Engineer: The surface this nanobody covers is mostly strands, with a basic stretch rich in arginine and lysine. The target is PH domain-containing protein DDB_G0287875 from Dictyostelium discoideum.

Target sequence: SKGKSGWLLRKRPGRYDKLYSVSKADKYLRLYENEDTDNDPLYELSLENSIIELKQDLHLQLTLGNSERYIFTHESESEIVSWAQELQATMN

Starting binder: AVQLQASGGGFVQPGGSLRLSCAASGFTFSTYEMGWFRQAPGKEREFVSTISSSGSDIDYADSVKGRFTISRDNSKNTVYLQMNSLRAEDTATYYCARWDYRGDAFDIWGQGTQVTVSS

Predicted structure:
């Protein structure tokens, strides 16, 4: 995988938080406040031993090795499908 | 059986403190975002606070910011609410609840614990 960058919506109670998301070959998903990735990410999520599931409602569930869960979506169906494929490929 | 058991309420004078606990059983607690709500007699249930599955993301109602602190201990399947600088208007039954992302709604509720703030 060559990696992927782009906006994702993270589901929280009563809202979605828009996060600029970056996946690279180091098997981390980094979530930034904006496109300025020179700043520290708000989150660094290790994909090692994680589970990635794209649900029928087009929400992407990422369950980390410690059982913590993040839920993402996107306005574009093709984009969230692409993210699911990218993250799965990175873990393989 | 999926259950939430809230405890720690009581009587306290204005300016006092209480710590509420909510013990969870019957589900994988560490993967769920949790919340606290309260309801005073004759009023609608109102949002107090939420905490993400990791504990890294927290929201508070404006009326409690700076006075209440939500936390969780995933090893004990427990969510907490530390309530400081209590006021008469904090008097309510406090409920903990589990959030379900699919409905964007809290689907499992505890029975509540009473907090009464009076001089």

Analyst: Both the structures and the effects on binding are computed, and neither has been tested experimentally. Numbering is sequential along each chain, with no antibody scheme. Each mutant is compared with the parent sequence, the best design so far.

Engineer: What do Ser54Leu and Trp99Tyr do? Binder Ser54 in CDR2 rests against target Glu68, and Trp99 in CDR3 covers target Lys11, Arg12 and Pro13.

Analyst: The pair is computed to be strongly unfavorable. Leu54 contacts target Asn66 and Glu68, but Tyr99 keeps only Pro13, and binder Ser53 and Tyr101 each lose a hydrogen bond. The interface may shift, with either replacement responsible.

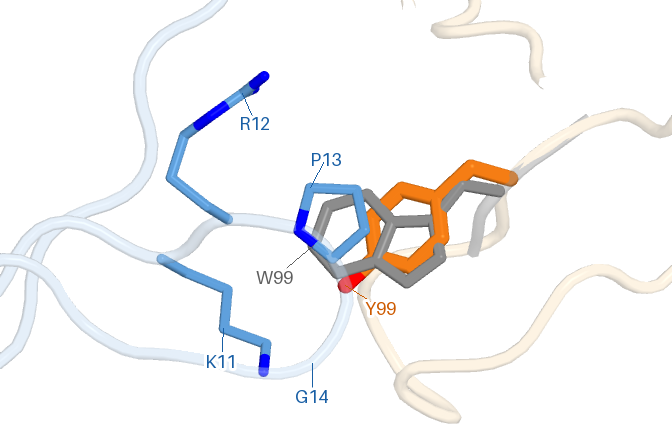
Trp99Tyr is shown with the old side chain gray, the new one orange, and target Lys11, Arg12, Pro13 and Gly14 blue. These views use one predicted model apiece and draw its polar contacts as dashes; the description keeps to bonds found in a majority of the models.

Engineer: And Thr31Ser with Ser56Tyr? Thr31 in CDR1 lies against target Ser67 and Arg69, while Ser56 in CDR2 grazes target Tyr43 and Tyr70.

Analyst: This mutant far outperforms the start in silico and becomes the parent sequence. Ser31 keeps Arg69 and hydrogen-bonds to the Ser67 backbone, while Tyr56 finds no steady partner. Losing a methyl may let the hydroxyl at 31 approach the backbone, though neither replacement is isolated.

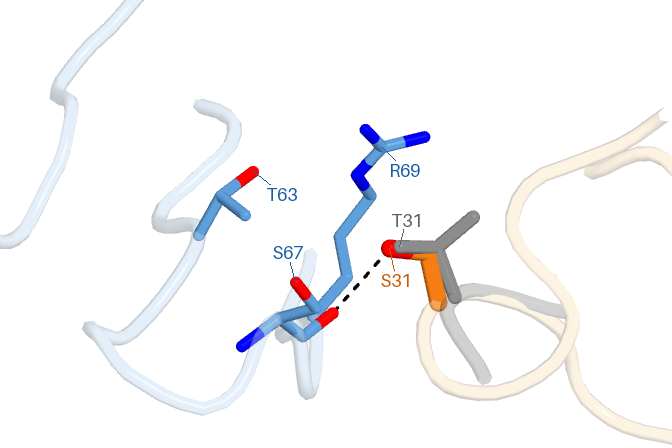
Thr31Ser is shown beside target Thr63, Ser67 and Arg69.

Engineer: What about Thr28His, Glu33Asp, Ser54Tyr and Asp57Val? Binder Thr28 skims target Ser67, and Ser54 touches Glu68. Binder Glu33 pairs with target Arg12 and touches Pro13, while binder Asp57 pairs with Arg10 and hydrogen-bonds to Tyr43.

Analyst: The mutant underperforms badly in silico, with no reliable docking arrangement. Shortening one acid and removing another plausibly disrupts both salt bridges.

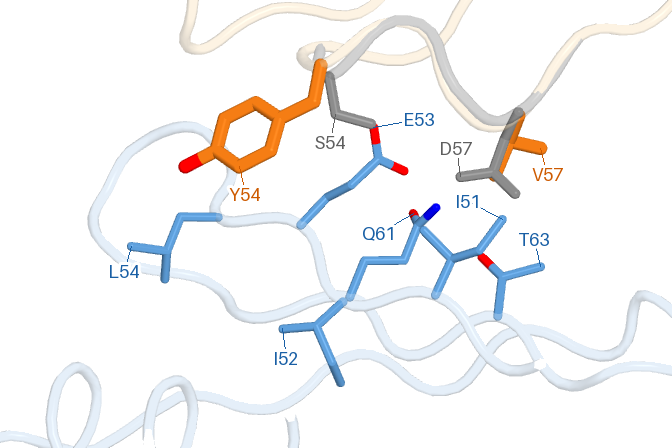
Asp57Val and Ser54Tyr appear near target Ile51, Glu53 and Gln61, with the old binder overlaid on the new pose.

Engineer: How do Tyr32Asp, Ser54Lys and Tyr101Leu fare? Binder Tyr32 brushes target Arg69, and Ser54 meets Glu68. Tyr101 in CDR3 hydrogen-bonds to target Asp57 and rests on His59 and Ile71.

Analyst: They are computed to be highly unfavorable, and the binder's placement becomes uncertain. Losing the ring at 101 may matter, but so may either new charge.

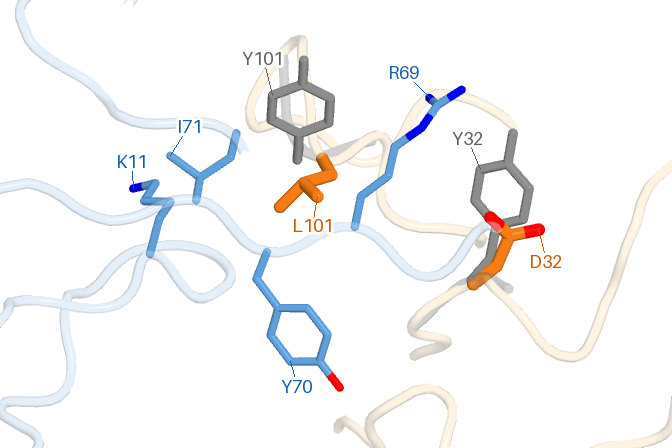
Tyr101Leu and Tyr32Asp appear with target Lys11, Arg69, Tyr70 and Ile71, with the old binder overlaid on the new pose.

Engineer: What of Thr50Ser, Ser52Asp and Tyr56Arg, all in CDR2? Thr50 touches target Pro13, Ser52 just reaches target Arg10 and Arg12, and Tyr56 has no steady contact.

Analyst: The set is computed to be about neutral, so the parent sequence stays. Asp52 forms a salt bridge with target Arg10 and a hydrogen bond to Tyr43, while Arg56 engages target Leu42 and Tyr43. However, Ser50 loses Pro13 and binder Asp57 loses Tyr43, so gains and losses may cancel.

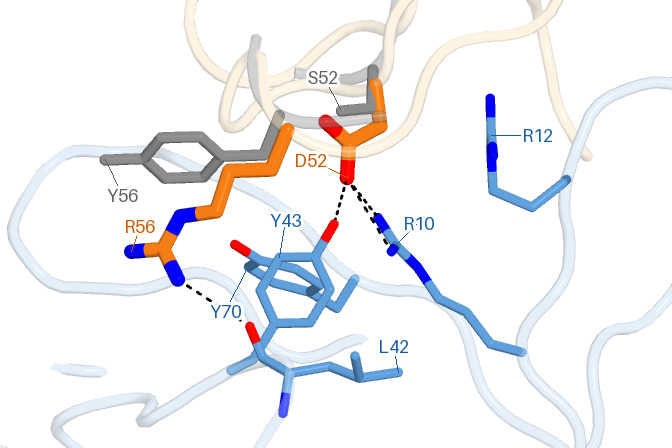
Ser52Asp and Tyr56Arg are shown with target Arg10, Arg12, Leu42 and Tyr43.

Engineer: And Tyr56Arg with Ala105Tyr in CDR3? Neither old residue holds a steady target contact.

Analyst: Performance in silico is essentially unchanged, and the mutant is not kept. Arg56 lies against target Tyr43, apparently adding little, and Tyr105 has no lasting partner.

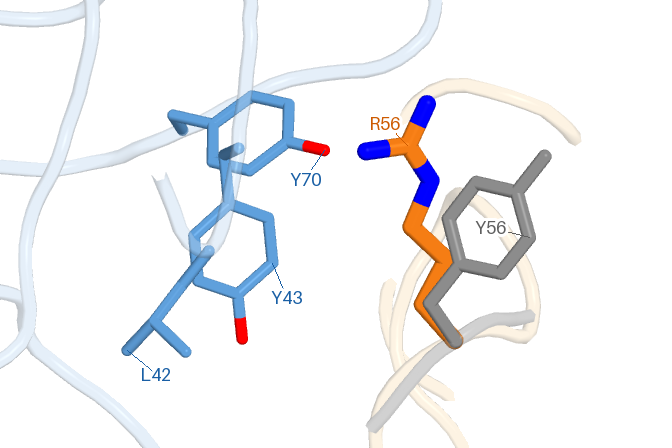
Tyr56Arg is shown beside target Leu42, Tyr43 and Tyr70.

Engineer: What happens with Ser52Asp, Tyr56Trp, Trp99Tyr and Tyr101Trp? Binder Ser52 grazes target Arg10 and Arg12, and Tyr56 lacks a partner. Binder Trp99 covers target Lys11 through Pro13, and Tyr101 meets target Asp57, His59 and Ile71.

Analyst: This mutant slightly outperforms the parent sequence in silico and replaces it. Asp52 again engages target Arg10 and Tyr43, Trp56 rests on Tyr43, and Tyr99 keeps Arg12 and Pro13. Trp101 spans target Lys55, His59 and Ile71 and hydrogen-bonds to Gln61. The added salt bridge and broader rings may help, and tyrosine at 99 is evidently tolerated here.

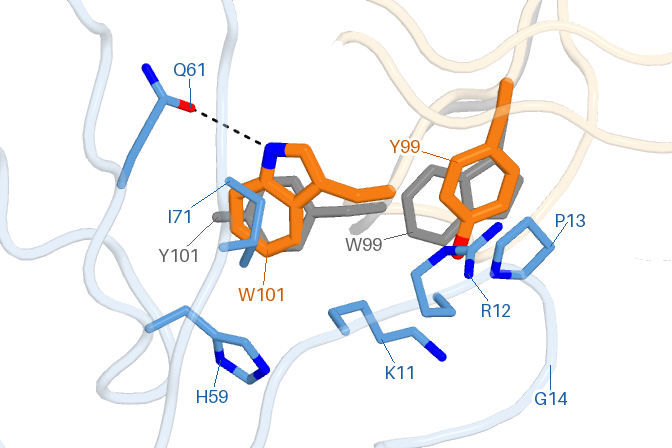
Tyr101Trp and Trp99Tyr are shown with target Arg12, Pro13, His59, Gln61 and Ile71.

Engineer: What about Asp57Ser and Tyr99Leu? Binder Asp57 now forms salt bridges with target Arg10 and Arg12, though it is near target Asp17. Binder Tyr99 covers Arg12 and Pro13.

Analyst: Together they are computed to be very unfavorable, leaving no dependable pose. Lost charge pairing, the lost ring or both could explain it.

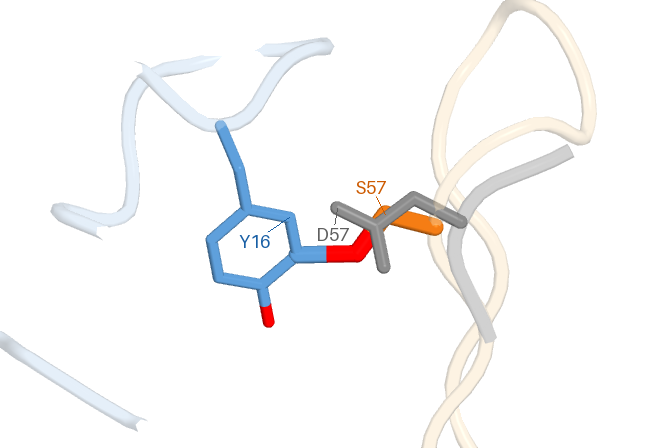
Asp57Ser appears near target Tyr16, with the old binder overlaid on the new pose.

Engineer: And Glu33Gln, Trp56Arg and Gly103Asn? Glu33 in CDR1 pairs with target Arg12, Trp56 touches target Tyr43, and Gly103 in CDR3 has no steady contact.

Analyst: These are computed to be slightly favorable, and all enter the parent sequence. Gln33 trades the salt bridge for hydrogen bonds to target Arg12 and the Lys11 backbone. Arg56 keeps Tyr43 and bonds to the target's Leu42 backbone, while Asn103 stays unengaged. Binder Asp57 also gains a salt bridge with target Arg15. The added backbone bonds may account for the small gain.

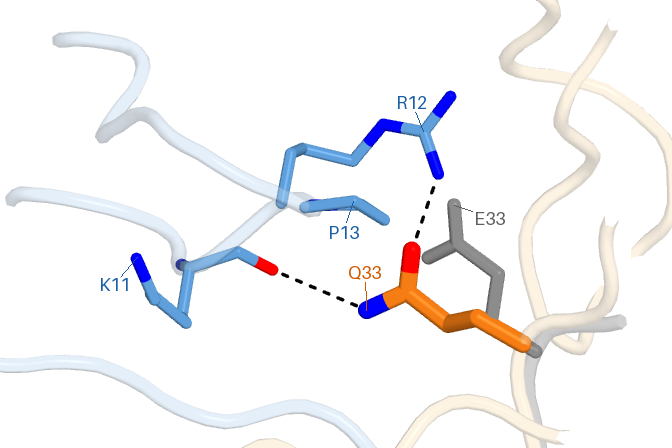
Glu33Gln is shown beside target Lys11, Arg12 and Pro13.

Engineer: How about Thr50Asp, Arg98Lys and Asn103Asp? Of these binder residues, only Thr50 has a steady contact, with target Pro13.

Analyst: In silico, the mutant underperforms by a wide margin and cannot be placed confidently. A charge beside Pro13 might be costly, or Arg98 might support the shape of CDR3, but the contacts cannot say.

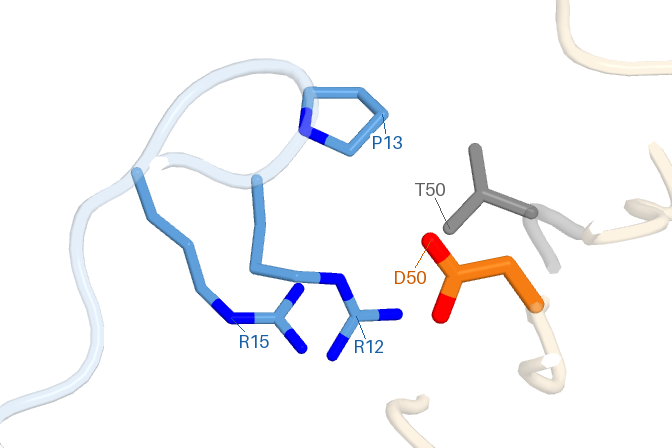
Thr50Asp is shown with target Arg12, Pro13 and Arg15.

Engineer: What do Tyr99Trp and Trp101Tyr do? Binder Tyr99 covers target Arg12 and Pro13, and Trp101 touches target Lys55, Asp57, His59 and Ile71.

Analyst: Restoring the original rings is computed to be roughly neutral, and the parent sequence stands. Trp99 adds target Lys11, while Tyr101 keeps only His59 and Ile71, perhaps an even trade.

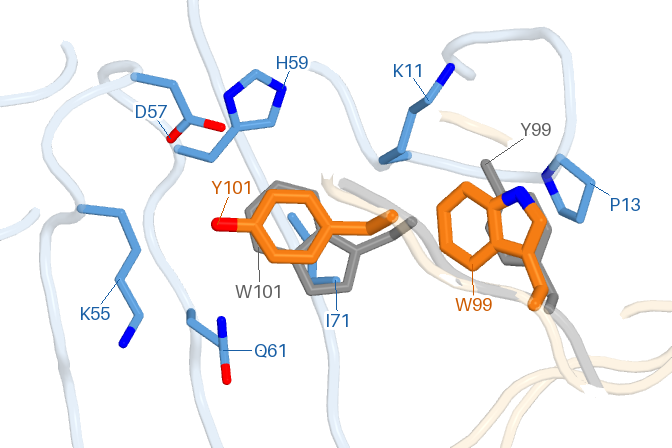
Trp101Tyr and Tyr99Trp are shown with target Lys11, Pro13, His59 and Ile71.

Engineer: And Tyr99Met with Trp101Tyr, starting from those same contacts?

Analyst: That mutant underperforms severely in silico, with no trustworthy pose. It differs from the previous one only at 99, which implicates methionine. A flexible chain probably cannot replace a flat ring over target Pro13.

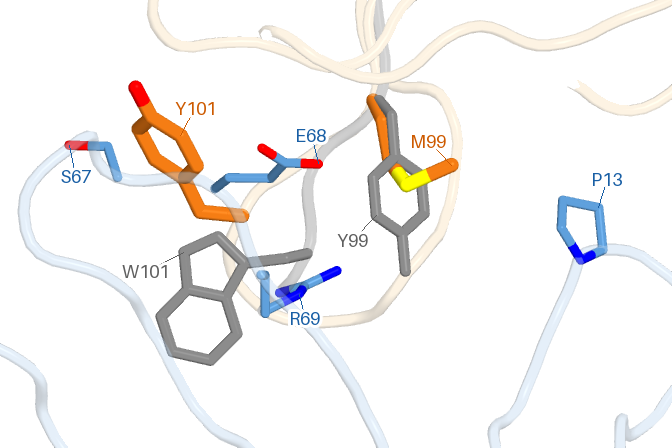
Trp101Tyr and Tyr99Met appear with target Pro13, Ser67, Glu68 and Arg69, with the old binder overlaid on the new pose.

Engineer: What if Tyr99Trp and Trp101Tyr come with Arg102Lys? The rings start as before, and binder Arg102 sits near the like charge of target Lys55.

Analyst: The combination is computed to be strongly unfavorable, and its docking is unresolved. Since the ring swap alone is neutral, Arg102Lys is implicated in this background. Arginine's target contacts do not explain why.

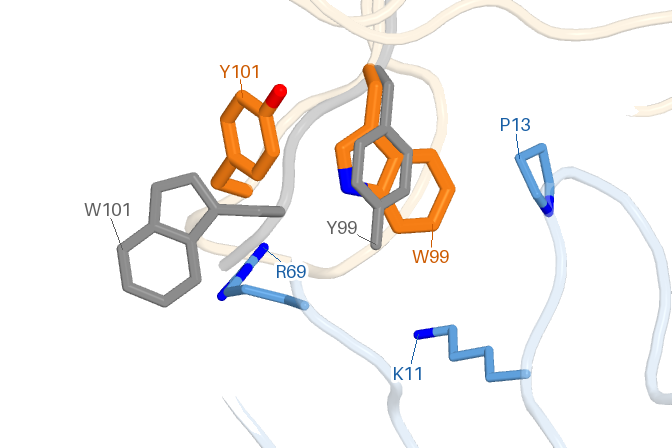
Trp101Tyr and Tyr99Trp appear with target Lys11, Pro13 and Arg69, with the old binder overlaid on the new pose.

Engineer: What about Gln33Leu, Thr50Asp and Asn103Asp? Binder Gln33 bonds to target Lys11 and Arg12, Thr50 touches target Pro13, and Asn103 is unengaged.

Analyst: The mutant is about level in silico and is not adopted. Leu33 rests on Pro13 and Asp50 pairs with Arg12, so the positions seem to exchange roles. The earlier loss with Asp50 and Asp103 may therefore reflect Arg98Lys, or the absence of a compensating Leu33.

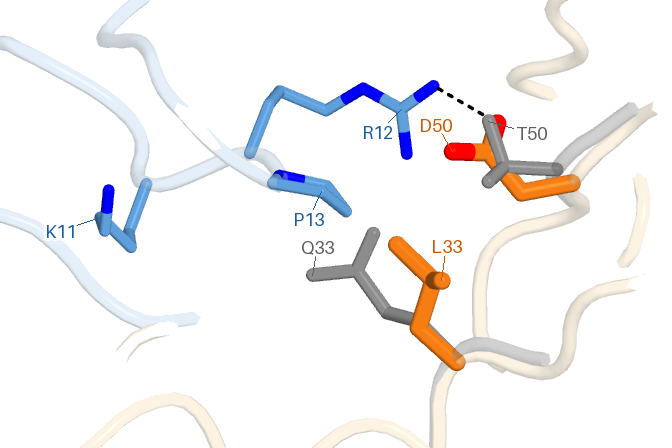
Gln33Leu and Thr50Asp are shown with target Lys11, Arg12 and Pro13.

Engineer: Which design is best overall?

Analyst: It carries Thr31Ser, Glu33Gln, Ser52Asp, Ser56Arg, Trp99Tyr, Tyr101Trp and Gly103Asn. It far outperforms the start in silico, with a confidently predicted interface.

Final binder: AVQLQASGGGFVQPGGSLRLSCAASGFTFSSYQMGWFRQAPGKEREFVSTIDSSGRDIDYADSVKGRFTISRDNSKNTVYLQMNSLRAEDTATYYCARYDWRNDAFDIWGQGTQVTVSS

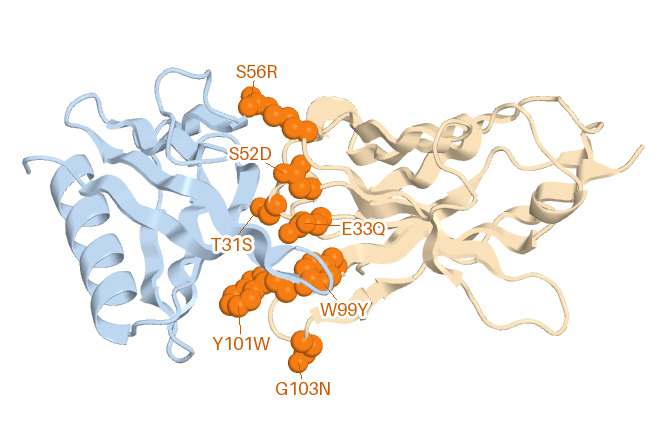
The final complex shows the target in pale blue, the binder in pale orange, and side chains that differ from the start as orange spheres.

Engineer: What does this target want from a binder?

Analyst: The predictions favor acids at binder positions 52, 57 and 59 facing target Arg10, Arg12 and Arg15, and at 104 facing Lys11. They favor tyrosine or tryptophan at 99 over target Pro13, and at 101 against His59 and Ile71. Binder Ser31, Gln33, Ser53 and Arg56 add hydrogen bonds to the target backbone, though their separate contributions are unknown.

They argue against a nonaromatic residue at 99 and lysine at 102. Enlarging binder Ser54, removing the acid at 57 and replacing Arg98 also look risky, although each appears only alongside other replacements.